This site poses a problem of greasy surfaces. On the copper-binding protein from Sphingosinicella humi, loops and a short helix present aromatic rings, methionines and a proline, bordered by polar and charged groups. A binder has to cover the nonpolar patch while accommodating its rim. All structures and effects on binding here are computed, and none is measured.

Target sequence: MRNLLALPLLLLAPAQPDWSQAQTLTVNLSNYDFDPERLQLQSGRPYRLHLVNTSSDGHNFAAPNFFRAATIAPGDRERVKKGKVEVHAGETADIRLVAPAAGEYKLHCSHFMHGPMGMKGKIVVQ

Starting binder, a three-helix miniprotein of 64 residues: GNSLSKSELYEIFYDAFKDDIEEKGVSDEEVEKMFEKMVKKAEERGMDLKDFMAEVKKALKAMQ

Target residues are marked as such, and all others belong to the binder. At the outset, Phe17, Ile21, Val26, Val31 and Met34 gather around target Phe112 and Met113. Helices 2 and 3 cover target Pro116 and Met117, while Lys37 pairs with target Asp57. Each mutant is built on the best design so far, called the template.

With Met38→Leu and Lys41→Ser, predicted affinity falls sharply relative to the template. Both original helix 2 residues rest against target Met117, and Lys41 also hydrogen-bonds to the backbone of target Asn31. The shorter replacements may not reach as far, but the mutant cannot be placed reliably, so its contacts are unknown.

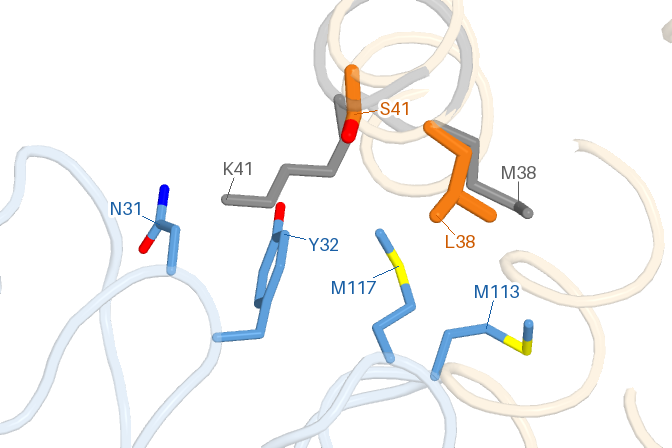
Lys41→Ser and Met38→Leu laid onto the template's pose near target Asn31 and Met117, with old side chains gray, new ones orange and target residues blue. These views use one predicted model apiece and draw its polar contacts as dashes; a bond that most other predictions lack is treated as absent in the text.

Once Met34→Ile and Lys37→Tyr are introduced, the design becomes a weaker binder in the model. Both new side chains meet target Tyr32 and Met117, and Lys33 takes over the salt bridge to target Asp57. However, Lys41 and Phe52 leave target Met117 and the hydrogen bond to target Asn31 disappears, losses that may outweigh the gains.

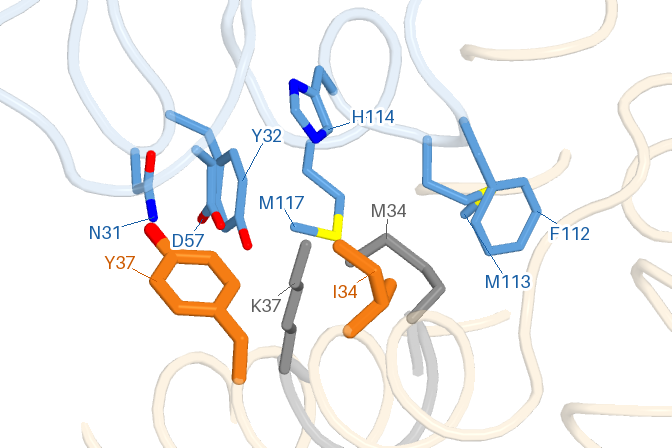
Met34→Ile and Lys37→Tyr with target Tyr32, Asp57, Phe112 and Met117.

What Ile21→Leu, Glu30→Pro, Met34→Phe and Lys41→Val do, basically, is cut predicted binding severely. They alter two partners of target Phe112 and remove the amine that reaches target Asn31. Proline may also disturb helix 2, but no dependable complex emerges to show what matters most.

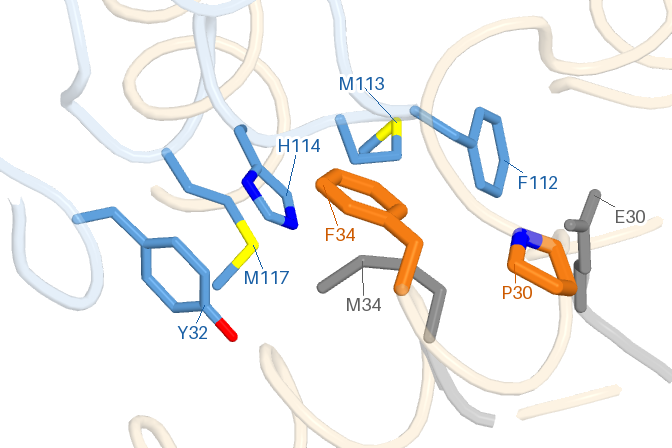
Met34→Phe and Glu30→Pro laid onto the template's pose near target Phe112 and Met113.

The set Val31→Ile, Met34→Tyr, Met38→Ile and Arg45→Trp is predicted to reduce affinity greatly. The template's flexible methionines lie against target Phe112, Met113 and Met117, and stiffer replacements may fit less easily. Placement is again uncertain, and the starting design remains the template.

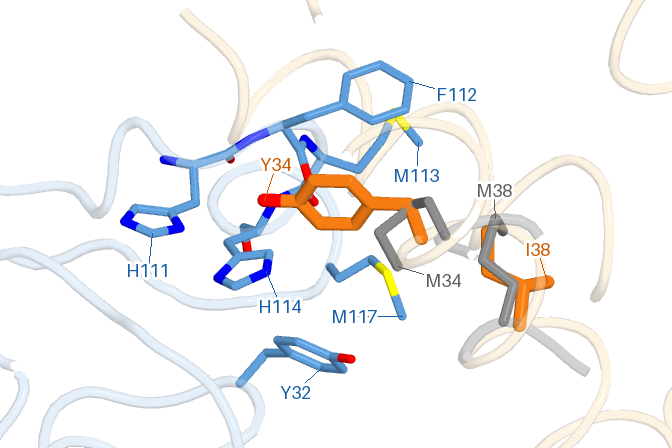
Met34→Tyr and Met38→Ile laid onto the template's pose near target Phe112, Met113 and Met117.

My read on Lys37→Asp with Leu60→His: probably a gain in predicted affinity. Position 37 gives up its salt bridge and instead leans on target Tyr32 and hydrogen-bonds to it. His60 keeps leucine's contact with target Pro116, while Phe13, Phe17 and Asp20 close in on target Phe112. Better covering of these rings may offset both the like charge near target Asp57 and the loss of Lys41's hydrogen bond. Neither swap is tested alone, and both enter the template.

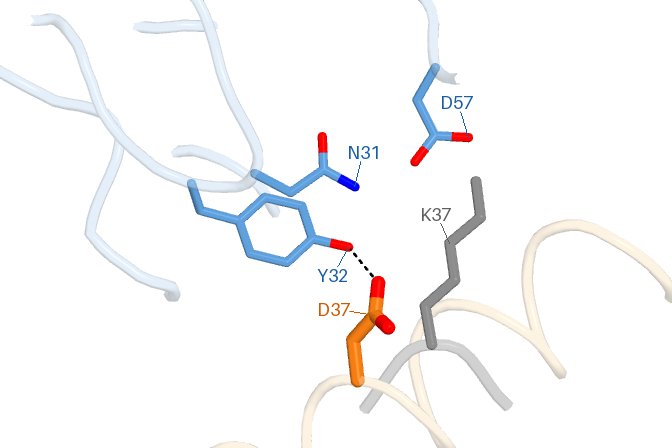
Lys37→Asp with target Asn31, Tyr32 and Asp57.

The mutant carrying Lys24→Tyr, Glu30→Pro, Phe52→Trp and Val56→Arg is compared with this template, and its computed binding is far worse. Tyr24 reaches target Phe112 and hydrogen-bonds to the backbone of target Ser110, and Trp52 stays on target Met117. But Arg56 lacks valine's contact with target Pro116, and Phe13, Phe17 and Asp20 all release target Phe112. The new hydrogen bond apparently cannot compensate.

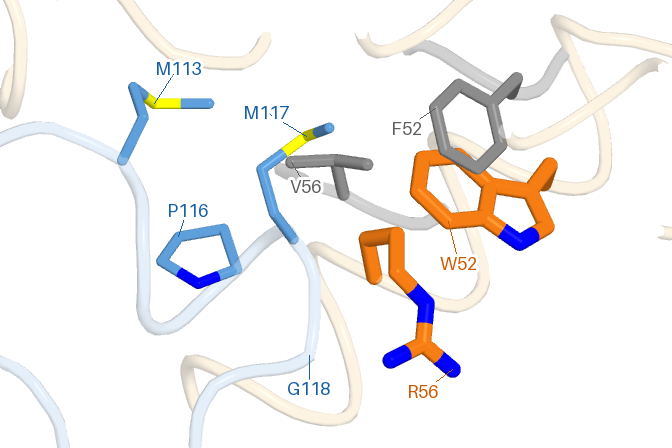
Val56→Arg and Phe52→Trp with target Pro116 and Met117.

Following Lys24→Asp, Val31→Phe, Met38→Gly and Phe52→Tyr, expected affinity drops steeply. Phe31 engages target Phe112, but Phe13 leaves it, and positions 38 and 52 now only graze target Met117. Glycine removes a nonpolar side chain and may also loosen helix 2.

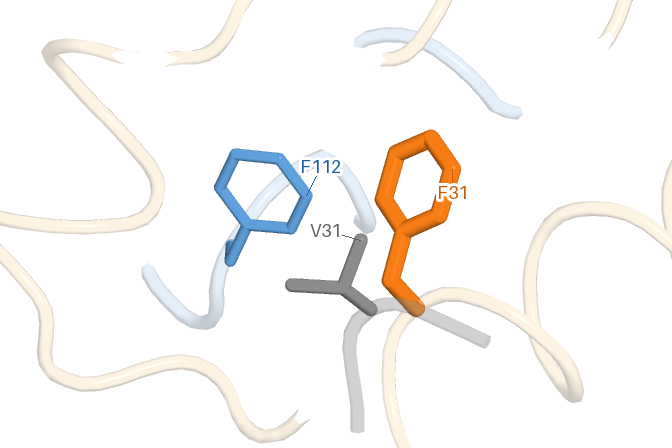
Val31→Phe with target Phe112.

Once Ile21→Val and Glu30→Val are in place, the modelled binder is much weaker. Glu30 only skims target Phe112, whereas Ile21 sits against it. Neither valine holds a contact, and Phe13 loses the ring too. Isoleucine's extra carbon may supply necessary reach.

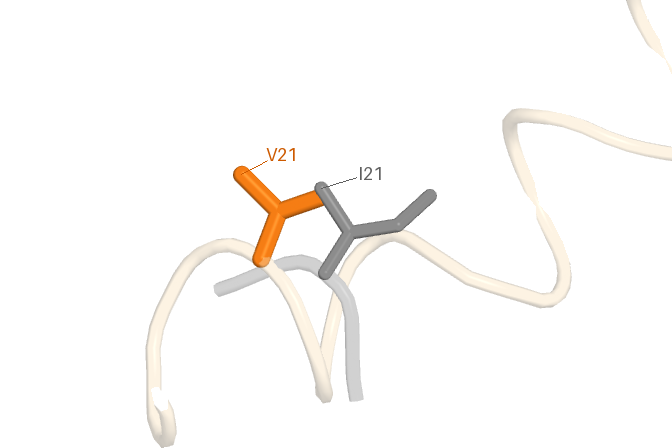
Ile21→Val, with the template laid onto the mutant's pose.

The net effect of Phe17→Leu, Ile21→Met, Val26→Met and Phe52→Leu is a large loss of predicted binding. The binder shifts, positions 21 and 26 come off target Phe112, and position 17 loses target Met113. Leu52 only brushes the target methionines. Every replacement is nonpolar, which suggests that shape matters as well as greasiness.

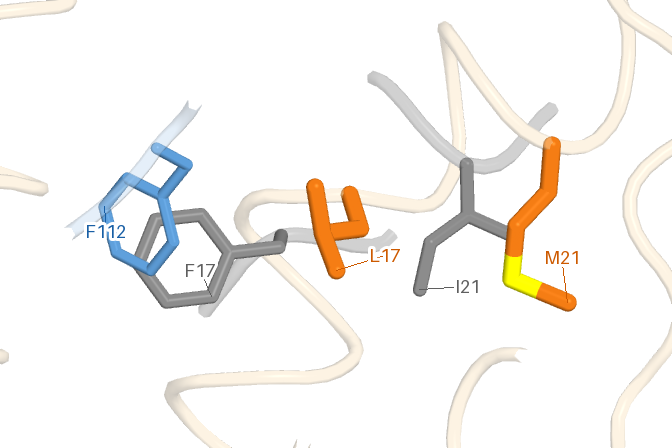
Phe17→Leu and Ile21→Met near target Phe112, with the template laid onto the mutant's pose.

Together, Asp20→Glu, Lys24→Gln, Met34→Val and Lys41→Met are predicted to enhance affinity. Met41 spans target Tyr32 and Met117, where lysine meets only the latter, and an uncharged chain plausibly suits that surface. Val34 gives up target Tyr32 but keeps target Phe112, Met113 and Met117. Glu20 stays on target Phe112, and Gln24 is peripheral. Phe13 and His60 gain target Met113 as Phe52 leaves the interface. The credit cannot be divided, and all four swaps carry forward.

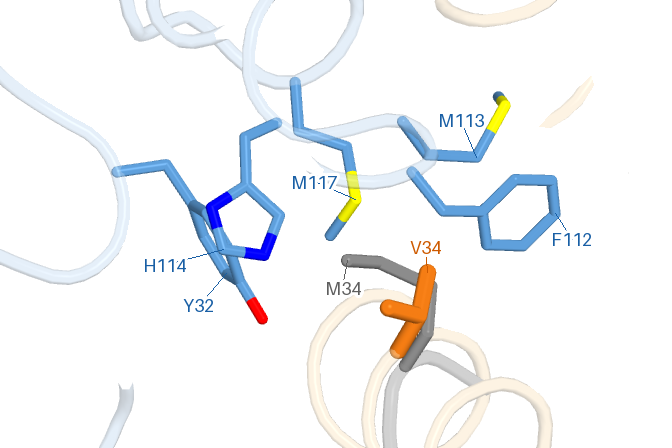
Met34→Val with target Tyr32, Phe112, Met113 and Met117.

My read on Glu20→Val with His60→Ile: probably a large loss in computed affinity. Both positions keep their target partners, so their own contacts do not explain it. The cost may be indirect, as Phe13 parts from target Met113 and Val56 from target Met117.

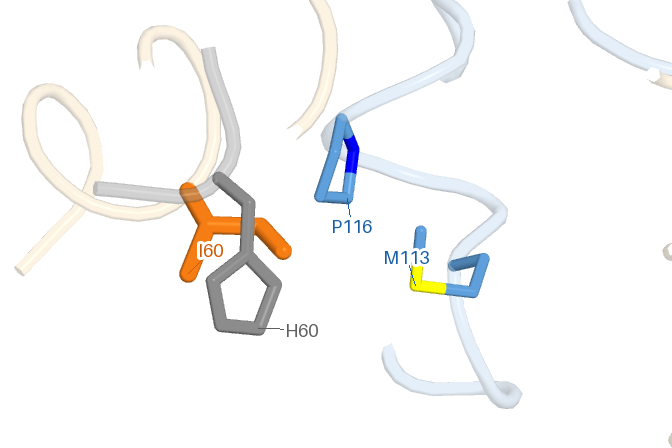
His60→Ile with target Met113 and Pro116.

Set against the template, the mutant with Glu20→Pro, Lys33→Arg, Ala59→Ser and Met63→Ala has far worse predicted binding. Arg33 keeps the salt bridge to target Asp57, and Ser59 adds a hydrogen bond to target Lys120. Ala63, however, abandons the surface that methionine covers across target His108, Gly115, Pro116 and Lys120. That is a likely cost, and proline may also strain helix 1.

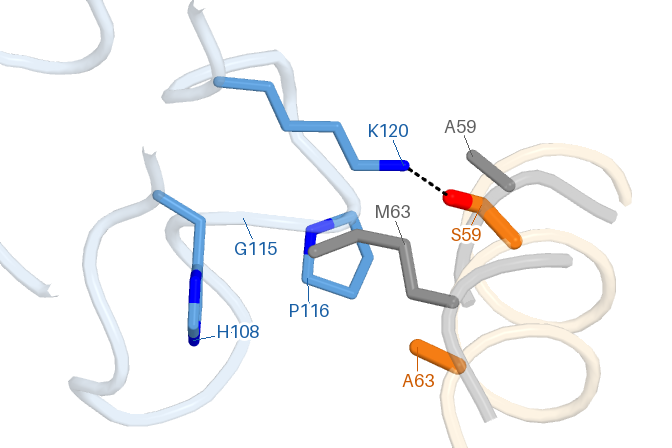
Met63→Ala and Ala59→Ser with target His108, Gly115, Pro116 and Lys120.

After Gly1→Gln and Phe52→Tyr, predicted affinity is roughly maintained. Neither position has a lasting target contact in the template, which may explain the tolerance. Tyr52 just grazes target Met117, and Met63 slips off target Lys120. The swaps are not kept.

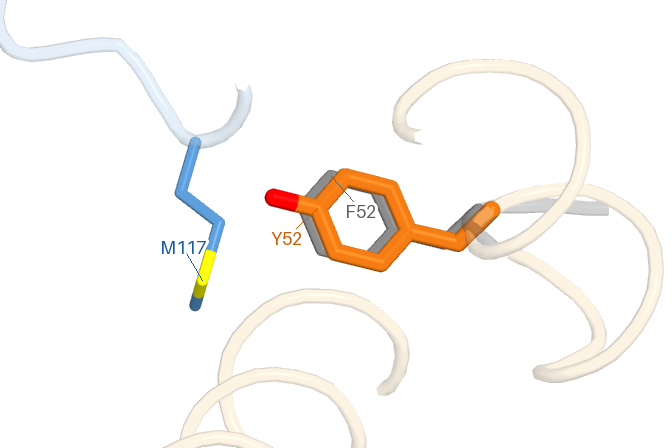
Phe52→Tyr with target Met117.

With Met38→Tyr and Val56→Lys introduced, the design is expected to bind much more weakly. Tyr38 reaches target Met113 as well as Met117, but its bulk may displace neighbors: Val34 loses target Met117 and Met41 loses target Tyr32. Lys56 hydrogen-bonds to the backbone of target Pro116 yet gives up valine's hold on target Met117.

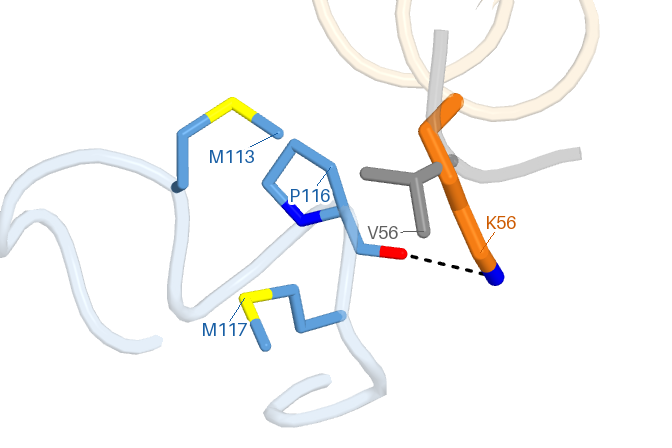
Val56→Lys with target Met113, Pro116 and Met117.

What Ile21→Met and Glu30→Trp do is sharply reduce modelled binding. Met21 still meets target Phe112, but Trp30 finds no stable partner. The binder shifts, taking Glu20 and Val34 off target Phe112 and Met41 off target Met117, which likely accounts for the loss.

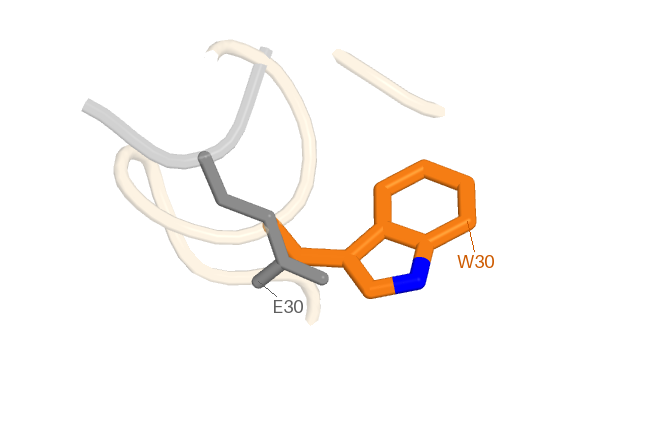
Glu30→Trp, with the template laid onto the mutant's pose.

The combination of Phe17→Trp, Lys33→Ala, Ala59→Met and Met63→Leu is predicted to lower affinity. Trp17 retains phenylalanine's partners, and Met59 extends to target Lys120. The decline may come from Ala33 forfeiting the salt bridge to target Asp57, Leu63 missing target His108, or His60 leaving target Met113.

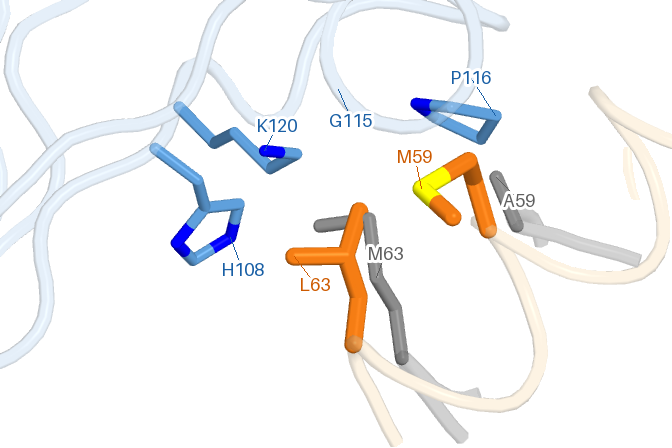
Met63→Leu and Ala59→Met with target His108, Pro116 and Lys120.

My read on Glu20→Leu, Val31→Ala, Met41→Leu and Ala59→Pro: probably a steep fall in predicted affinity. The leucines preserve their positions' contacts, but Pro59 loses target Pro116 and may distort helix 3, where Met63 lets go of target His108. Phe13 and Val34 also part from target Met113 and Met117, respectively.

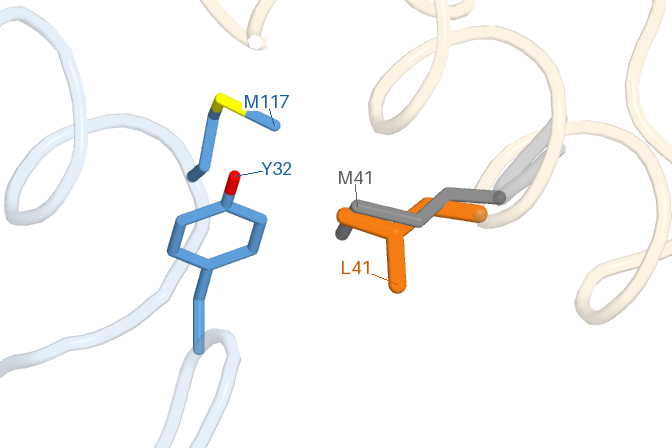
Met41→Leu with target Tyr32 and Met117.

The best design overall carries Asp20→Glu, Lys24→Gln, Met34→Val, Lys37→Asp, Lys41→Met and Leu60→His. It is predicted to bind far better than the start, and its interface is modelled with confidence.

Final sequence: GNSLSKSELYEIFYDAFKDEIEEQGVSDEEVEKVFEDMVKMAEERGMDLKDFMAEVKKAHKAMQ

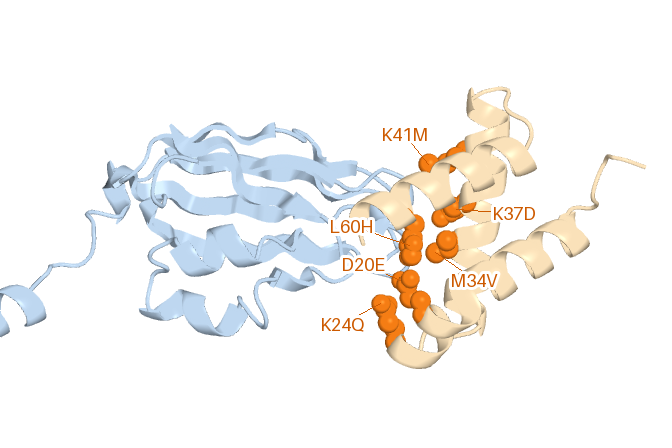
The final complex, with the target pale blue, the binder pale orange and side chains that differ from the start as orange spheres.

The predictions favor a close, largely nonpolar fit around target Phe112 and Met113. Aromatic rings at 13 and 17, isoleucine at 21 and compact valines at 26 and 34 provide it, with Glu20 and His60 alongside. Target Pro116 and Met117 appear to suit flexible methionines at 38 and 41 and small nonpolar residues at 56 and 59, while the long Met63 extends the cover to target His108. At the rim, the favored arrangement has Asp37 hydrogen-bonding to target Tyr32 and Lys33 pairing with target Asp57.

Because the swaps come in groups, the warnings are inferences. The predictions argue against shortening 21, 38 or 63, placing a large ring at 38 or a long charged chain at 56, and putting proline in a helix. They also disfavor gaining a hydrogen bond at the expense of the nonpolar fit.